The target was a type II toxin-antitoxin system RelE/ParE family toxin from Parabacteroides goldsteinii.

Target sequence: MWKNKLWRKKAIEYENLIYETVRQLTSGYLLNAEYPYLPTKDKRYRRAILPAHFILYRITKDRIEVLNILHQAVSITQAKKNRNIKP

Starting nanobody, numbered sequentially along the chain: QVQLVESGGGVVQAGGSLRLSCAASGSTLSTYLVAWYRQAPGNVRRLVAAISRSGSRTNYEDSVRGRFTISRDNAENTVSLQMNSLKPEDTAIYYCNVLFPDPRTGDLRLSWGQGTQVTVSS

Here is the predicted structure of the unmutated complex.
Amino acid sequence: MWKNKLWRKKAIEYENLIYETVRQLTSGYLLNAEYPYLPTKDKRYRRAILPAHFILYRITKDRIEVLNILHQAVSITQAKKNRNIKP
Amino acid sequence: QVQLVESGGGVVQAGGSLRLSCAASGSTLSTYLVAWYRQAPGNVRRLVAAISRSGSRTNYEDSVRGRFTISRDNAENTVSLQMNSLKPEDTAIYYCNVLFPDPRTGDLRLSWGQGTQVTVSS
């Protein structure tokens, strides 16, 4: 079915964009903006922007922890629930 | 695995200058953002400066902006931190780091050097 093949192609392209955005944290993780609903002195909660979502991640001493991929209208309560998710 | 070595630390009077260097073996730095952190006694490590892989974007802690300059030479596989107008508050162990994918798991890990001591006397 042509519409199903088009939707699968667009879904794969967006999933690849998510993956590449995470991988590109090696080149930019300290350049992305702080997540404003979880402020800290060291700005350890940051977001990488996608077209309709953002990737919420945390900088620790040893690694980057991807906490969630959230729609840009997600409430602060939901973001706090998801902060322990690992990439 | 990326192995990082910092150099260029020492003892200097306030107002003086030092140039720190970060060199890597086992991989190239040219594919990574490189950062300098510092750790004063009794404190956590804090970001000092970061430089994008091309060198076109930099980020500085507010207390060092205008005094410190991060730069990179990808042909020499090095990153440097020029520190001018040094203050006693700049006394710390300075570390460079990269964020790299763990080849076994794909996790994004921070790799640190062993650090170089900077001591600024008044």
């Amino acid at each position: 079915m042509w519409k199903n093949k088009l939707w699968r192609k667009k879904a794969i392209e967006y999933e690849n964009l998510i993956y590449e955005t995470v991988r590109q944290l090696t080149s930019g993780y300290l350049l992305n903006a702080e997540y404003p609903y979880l402020p800290t002195k060291d700005k350890r909660y940051r977001r990488a922007i996608l077209p309709a979502h953002f990737i919420l991640y945390r900088i620790t001493k040893d690694r980057i922890e991807v906490l969630n991929i959230l729609h840009q209208a997600v409430s602060i309560t939901q973001a706090k629930k998801n902060r322990n998710i690992k990439p | 695995q990326v192995q990082l070595v910092e150099s260029g630390g020492g003892v200097v009077q306030a107002g003086g200058s030092l140039r720190l260097s970060c060199a890597a073996s086992g991989s190239t730095l040219s594919t990574y953002l490189v950062a300098w952190y510092r750790q004063a006694p009794g404190n956590v490590r804090r970001l000092v400066a970061a430089i994008s892989r091309s060198g076109s974007r930099t980020n500085y802690e507010d207390s060092v902006r205008g005094r410190f300059t991060i730069s990179r030479d990808n042909a020499e596989n090095t990153v440097s931190l020029q520190m001018n107008s040094l203050k006693p508050e700049d006394t710390a162990i300075y570390y460079c780091n990269v964020l790299f994918p763990d080849p076994r798991t794909g996790d994004l890990r921070l790799s640190w050097g062993q650090g170089t001591q900077v001591t600024v006397s008044s």

All structures and effects described here came from computation, and none was measured by experiment.

## Trial 1: Leu110

Under the mutation of leucine 110 to methionine, the nanobody's predicted affinity moved upward. In CDR3, Leu110 had packed against the target's Tyr29, Lys61 and Asp62, with a backbone hydrogen bond to Asp62. Methionine kept all of this and also reached Arg63, probably because its longer, unbranched side chain could follow the target's loop. This variant became the parent, the design on which further mutations were made.

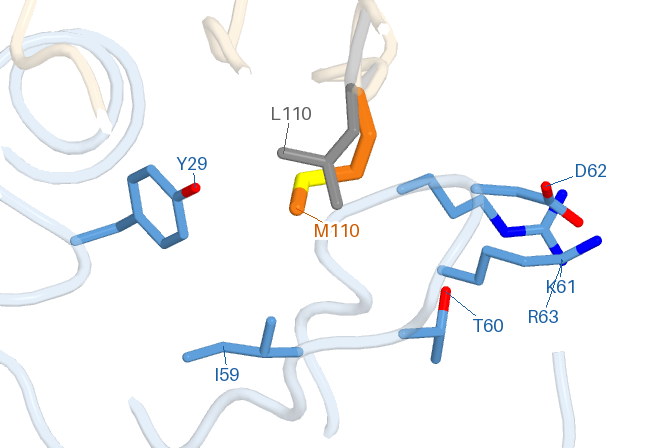
Leucine 110 to methionine near the target's Tyr29 and Lys61 to Arg63, with the old side chain gray, the new one orange and target residues blue. Only one of the repeated predictions is pictured each time, with dashes for its possible hydrogen bonds; a bond that most other predictions lack is treated as absent in the text.

## Trial 2: Leu99 and Arg109

Changing leucine 99 to valine and arginine 109 to methionine, both in CDR3, likely favored complex formation. Valine gave up the target's Leu25 but still touched Thr26, Tyr29 and Ile64. Arg109 had placed a positive charge beside the target's Arg63, whereas methionine packed there uncharged. The binder's Asp107 gained a salt bridge to Arg63, while its Tyr32 lost packing on Thr26.

Relief of repulsion was a plausible explanation, though neither mutation was tested alone. Both were carried forward.

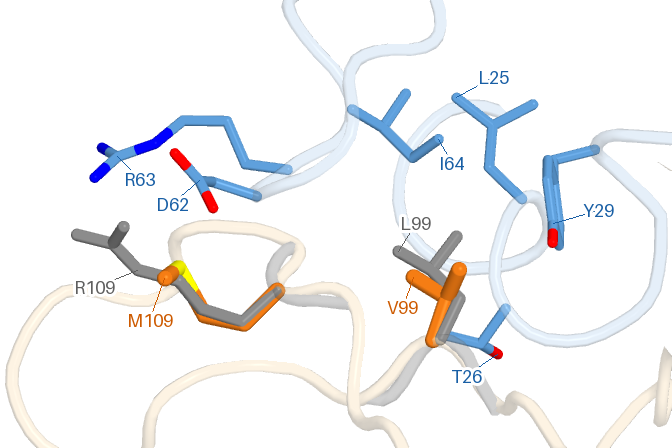
Leucine 99 to valine and arginine 109 to methionine, with the target's Leu25, Thr26, Tyr29, Arg63 and Ile64.

## Trial 3: Leu108

For leucine 108 to glutamate, the predicted change in binding was a large decrease. Leu108 of CDR3 had rested on the target's Val22, Leu25 and Ile64, forming a backbone hydrogen bond with Ile64. The variant could not be placed reliably, so its contacts were unknown. Burying a carboxylate on this hydrophobic patch would presumably be costly. The parent stayed.

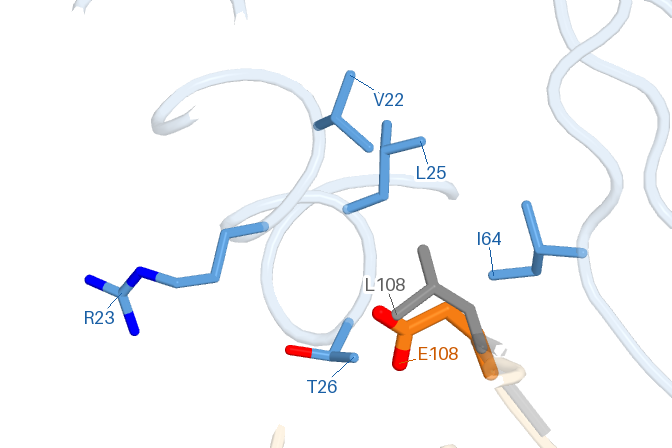
Leucine 108 to glutamate, beside the target's Val22, Leu25 and Ile64.

## Trial 4: Arg57 and Leu108

With arginine 57 to phenylalanine and leucine 108 to phenylalanine, modelled affinity fell sharply. Arg57 of CDR2 had leaned on the target's Leu31, and no trustworthy complex emerged to show where either ring went. Phenylalanine kept position 108 hydrophobic but may have been too bulky there. The two effects could not be separated, and both mutations were dropped.

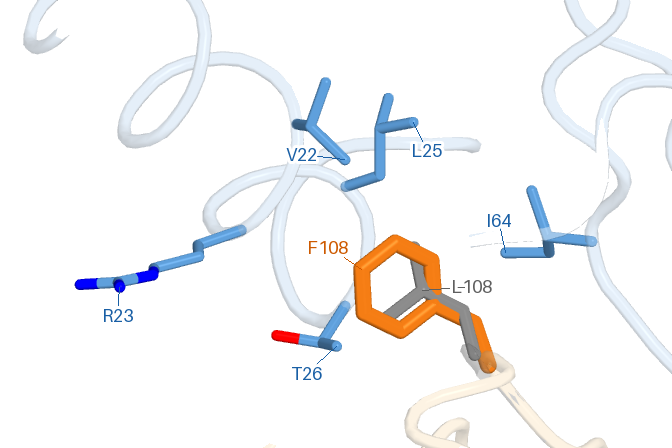
Leucine 108 to phenylalanine, with the target's Val22, Leu25 and Ile64.

## Trial 5: Leu33

Mutating leucine 33 to arginine likely disfavored complex formation strongly. Leu33 of CDR1 had lain along the target's Ser27 to Leu31, its backbone hydrogen-bonded to that of Thr26. The variant's binding mode was unresolved, but a long, charged side chain seemed ill suited to the company of Tyr29, Leu30 and Leu31. Leucine was retained.

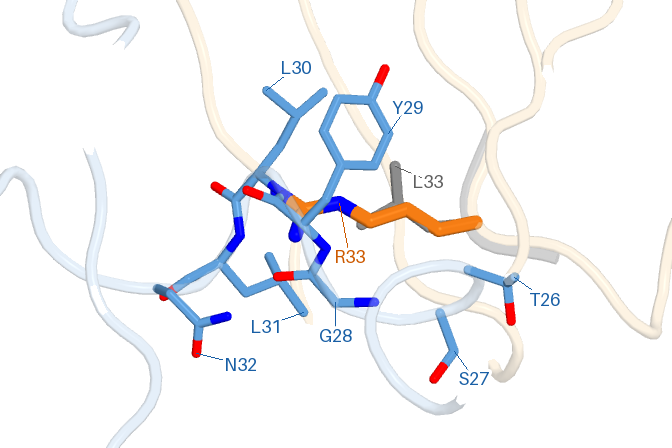
Leucine 33 to arginine, laid onto the parent's pose beside the target's Thr26 to Leu31.

## Trial 6: Leu33 and Asp107

The computed result of leucine 33 to isoleucine with aspartate 107 to leucine was a large loss of binding. No dependable structure was obtained. Isoleucine changed the shape presented to the target's Ser27 to Leu31, and leucine at 107 removed the charge that had paired with Arg63. Either could have mattered, and the parent was unchanged.

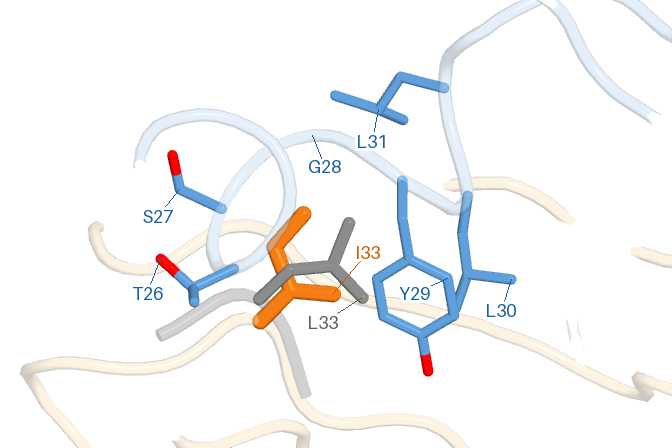
Leucine 33 to isoleucine, with the target's Thr26 to Leu31.

## Trial 7: Val99

Under valine 99 to arginine, predicted affinity moved far downward. Valine had nestled among the target's Thr26, Tyr29 and Ile64, a site that had also accommodated leucine. The arginine variant had no reliable placement, perhaps because this largely nonpolar spot offered neither room nor a partner for its charge. Valine remained.

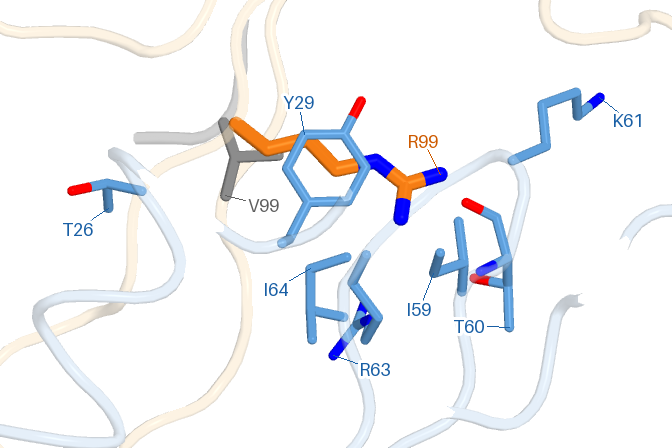
Valine 99 to arginine, overlaid on the parent's pose with the target's Thr26, Tyr29 and Ile64.

## Trial 8: Met110

Reverting methionine 110 to leucine likely disfavored complex formation. Leucine held the backbone hydrogen bond to the target's Asp62 and packed along Lys61 to Arg63, but lost Tyr29. The binder's Trp112 also stopped packing on Lys61. In trial 1 leucine had missed Arg63 instead, which suggested that methionine was better able to span the site. It was kept.

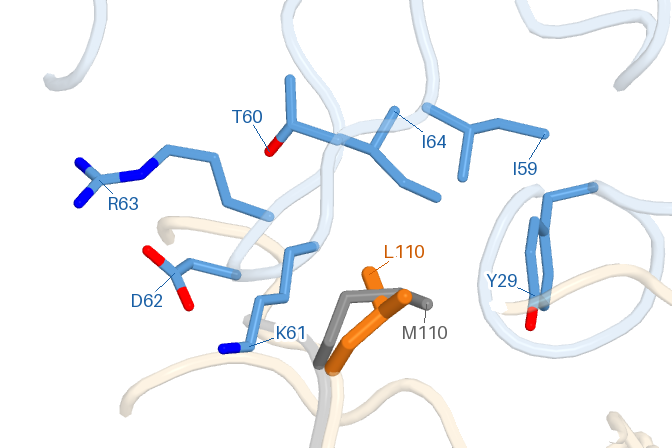
Methionine 110 to leucine, with the target's Tyr29 and Lys61 to Arg63.

## Trial 9: Met110

For methionine 110 to histidine, the predicted change was a steep decrease in binding. The complex was too uncertain for contacts to be read. A short, polar ring probably could not reproduce methionine's flexible packing between the target's Tyr29 and the Lys61 to Arg63 loop. The mutation was set aside.

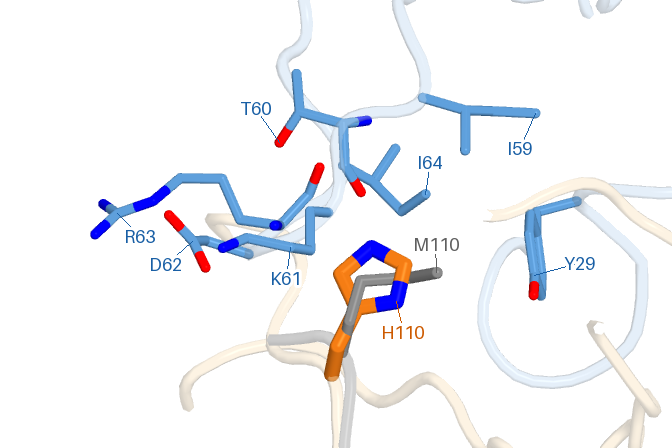
Methionine 110 to histidine, placed on the parent's pose near the target's Tyr29 and Lys61 to Arg63.

## Trial 10: Leu108

With leucine 108 to tryptophan, expected affinity dropped greatly. No credible arrangement on the target was found. Tryptophan offered ample nonpolar surface, so the patch of Val22, Leu25 and Ile64 apparently demanded a particular size as well. An oversized ring might also have disturbed the backbone pairing with Ile64. Leu108 stayed.

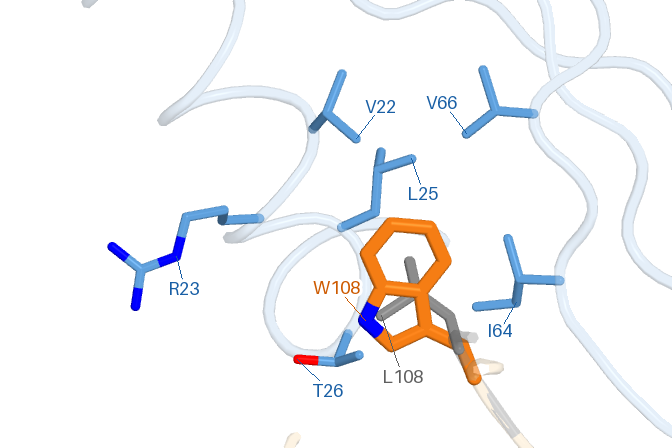
Leucine 108 to tryptophan, among the target's Val22, Leu25, Ile64 and Val66.

## Trial 11: Leu33

Changing leucine 33 to alanine likely disfavored complex formation by a wide margin, and the variant could not be positioned with confidence. Alanine could in principle still form the backbone hydrogen bond to the target's Thr26, but its methyl group could hardly cover Ser27 to Leu31. Side-chain packing therefore seemed essential here, and the parent stood.

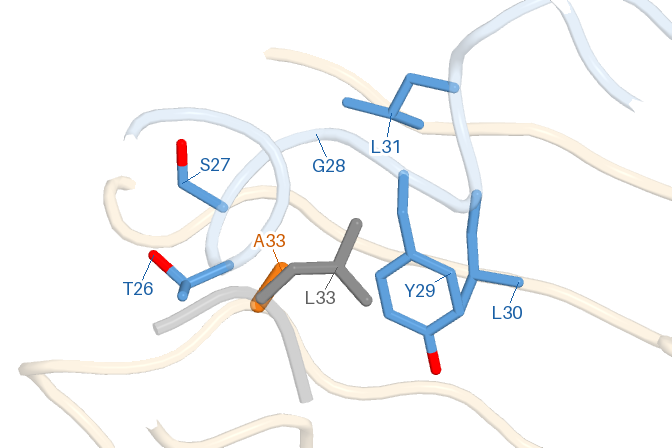
Leucine 33 to alanine, alongside the target's Thr26 to Leu31.

## Trial 12: Met110

The modelled effect of methionine 110 to tyrosine was a decrease in binding. Tyrosine preserved methionine's contacts, added the target's Thr60 and Ile64, and hydrogen-bonded to the Thr60 backbone. The binder's Arg57 also gained a hydrogen bond to the Leu31 backbone.

However, the binder's Trp112 lost its hydrogen bond and packing with Lys61, Val99 left Thr26, and Arg53 approached the target's like-charged Arg23. The ring appeared to make its contacts at the expense of others, and methionine was retained.

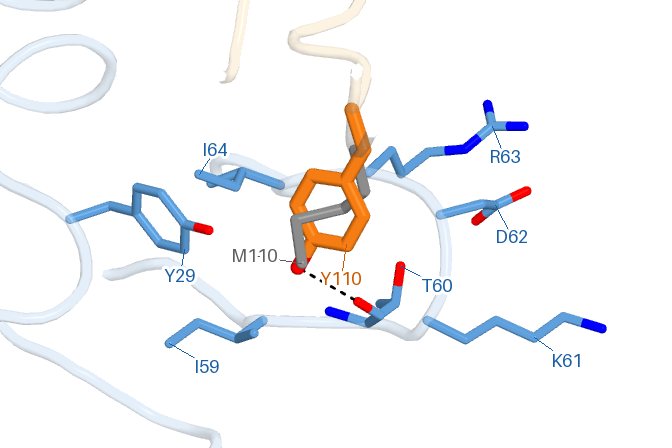
Methionine 110 to tyrosine, with the target's Tyr29 and Ile59 to Ile64.

## Trial 13: Leu33

Under leucine 33 to isoleucine alone, predicted affinity moved sharply downward, again without a dependable structure. This mutation was thus sufficient for a loss like that in trial 6, leaving the importance of Asp107 unsettled. Isoleucine matches leucine in size but branches nearer the backbone, so the fit along the target's Ser27 to Leu31 probably depended on shape. Leucine stayed.

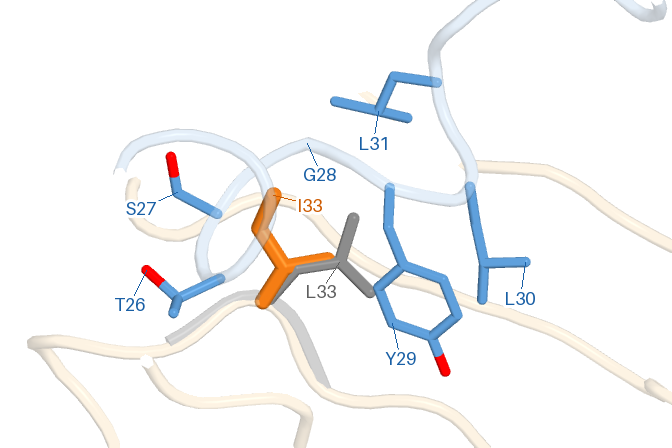
Leucine 33 to isoleucine, superposed on the parent's pose with the target's Thr26 to Leu31.

## Trial 14: Val99

Mutating valine 99 to proline likely disfavored complex formation markedly. Proline touched the target's Thr26 and Tyr29 but no longer Ile64. The binder's Tyr37 lost its hydrogen bond to Tyr29, and Trp112 its packing on Lys61. New contacts from the binder's Pro101 to Val22 and Arg57 to the Leu31 backbone evidently did not compensate. Proline's constrained backbone may have reshaped CDR3, and it was not adopted.

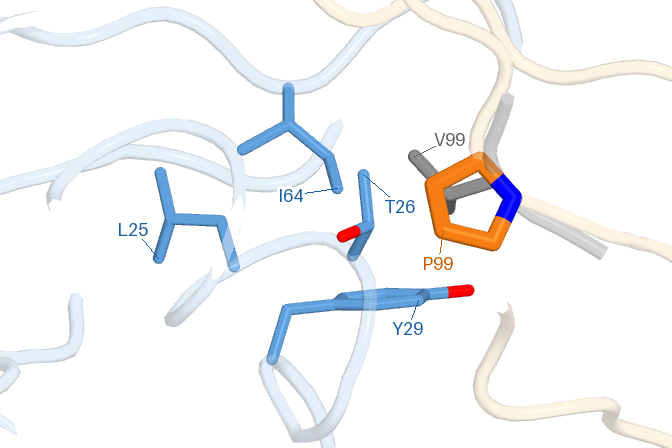
Valine 99 to proline, near the target's Leu25, Thr26, Tyr29 and Ile64.

## Trial 15: Ala50 and Met110

For alanine 50 to phenylalanine with methionine 110 to serine, the prediction was much weaker binding. Phenylalanine extended the packing of CDR2 position 50 from the target's Leu30 to Leu31. Serine kept its contacts with Asp62 and hydrogen-bonded to the Lys61 backbone, but lost the packing on Tyr29, Lys61 and Arg63.

Hydrogen bonds from the binder's Tyr37 to Tyr29 and Asn59 to Leu30 also vanished. Lost packing at 110 or crowding at 50 could have been responsible, and neither mutation was kept.

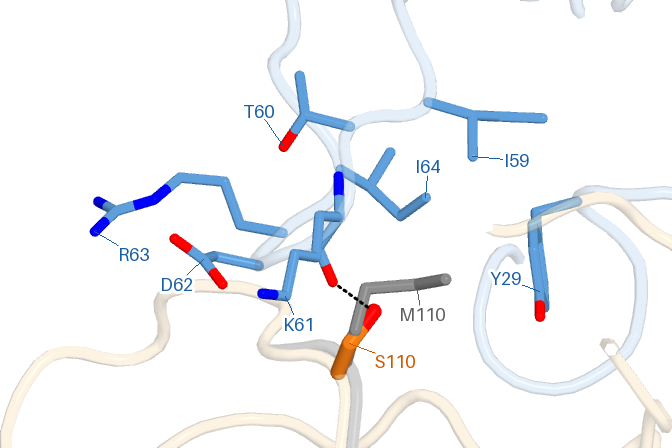
Methionine 110 to serine, with the target's Tyr29 and Lys61 to Arg63.

## Trial 16: Tyr32 and Met110

With tyrosine 32 to glutamine and methionine 110 to glutamate, computed affinity declined steeply. Tyr32 of CDR1 had only grazed the target's Thr26, whereas Met110 had packed extensively. Glutamate might have sought Lys61 or Arg63, but it would also have neighbored Asp62 and sacrificed nonpolar surface. With no reliable structure and two simultaneous changes, the cause stayed uncertain. Both were discarded.

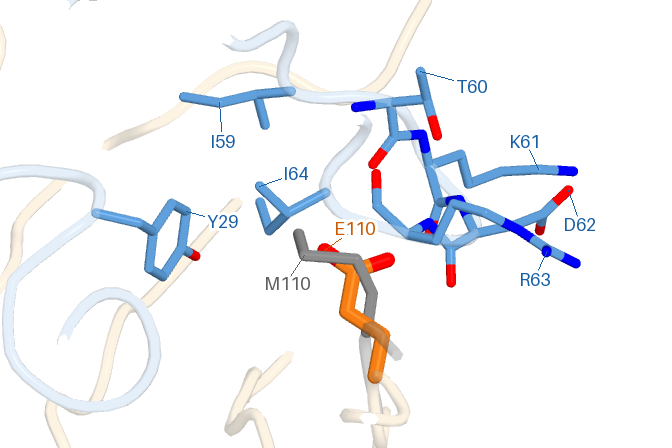
Methionine 110 to glutamate, set on the parent's pose beside the target's Tyr29 and Lys61 to Arg63.

## Trial 17: Asn59

Changing the binder's asparagine 59 to leucine likely favored complex formation. In CDR2, asparagine had hydrogen-bonded to the backbone of the target's Leu30, while leucine packed against both Leu30 and Leu31. The binder's Ala50 lost contact with Leu30, and Trp112 lost its packing on Lys61. Covering these hydrophobic side chains apparently outweighed the lost interactions, and the mutation was kept.

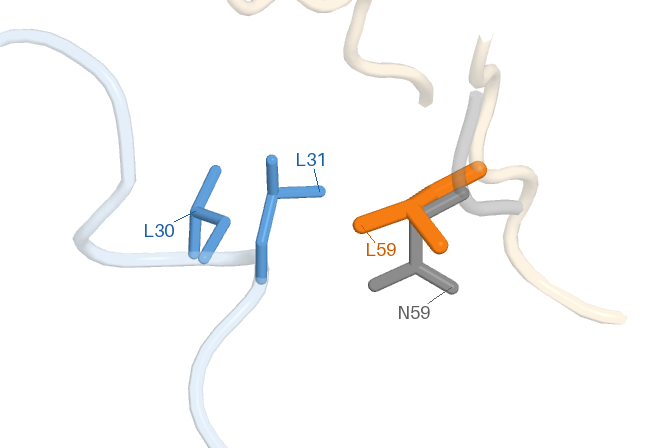
Asparagine 59 to leucine, with the target's Leu30 and Leu31.

## What the predictions favored

The best design carried Leu59, Val99, Met109 and Met110. It was predicted to bind far better than the starting nanobody, although its modelled interface was only moderately certain.

Final sequence: QVQLVESGGGVVQAGGSLRLSCAASGSTLSTYLVAWYRQAPGNVRRLVAAISRSGSRTLYEDSVRGRFTISRDNAENTVSLQMNSLKPEDTAIYYCNVVFPDPRTGDLMMSWGQGTQVTVSS

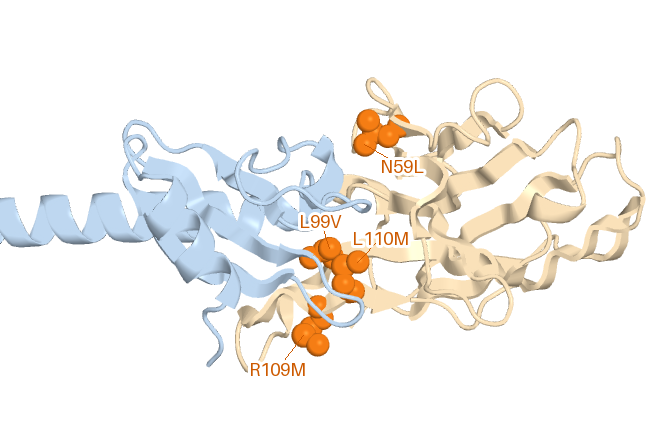
The final complex, with the target pale blue, the binder pale orange and side chains that differ from the start as orange spheres.

The predictions favored closely fitted nonpolar side chains, anchored by backbone hydrogen bonds from binder positions 33, 108 and 110 to the target's Thr26, Ile64 and Asp62. Leucine suited position 33 along the target's helix, position 108 on Val22, Leu25 and Ile64, and position 59 over Leu30 and Leu31. Flexible methionine did best at 110, spanning Tyr29 and the Lys61 to Arg63 loop. Compact valine at 99 and uncharged methionine at 109 were favored as a pair, with the binder's Asp107 supplying an opposite charge to Arg63.

The changes to avoid were charge at 33, 99 or 108, a smaller or differently branched residue at 33, a large ring at 108, proline at 99, and histidine, tyrosine or probably other polar residues at 110. Added contacts were not enough on their own, since this target appeared to reward side chains of the right size and shape.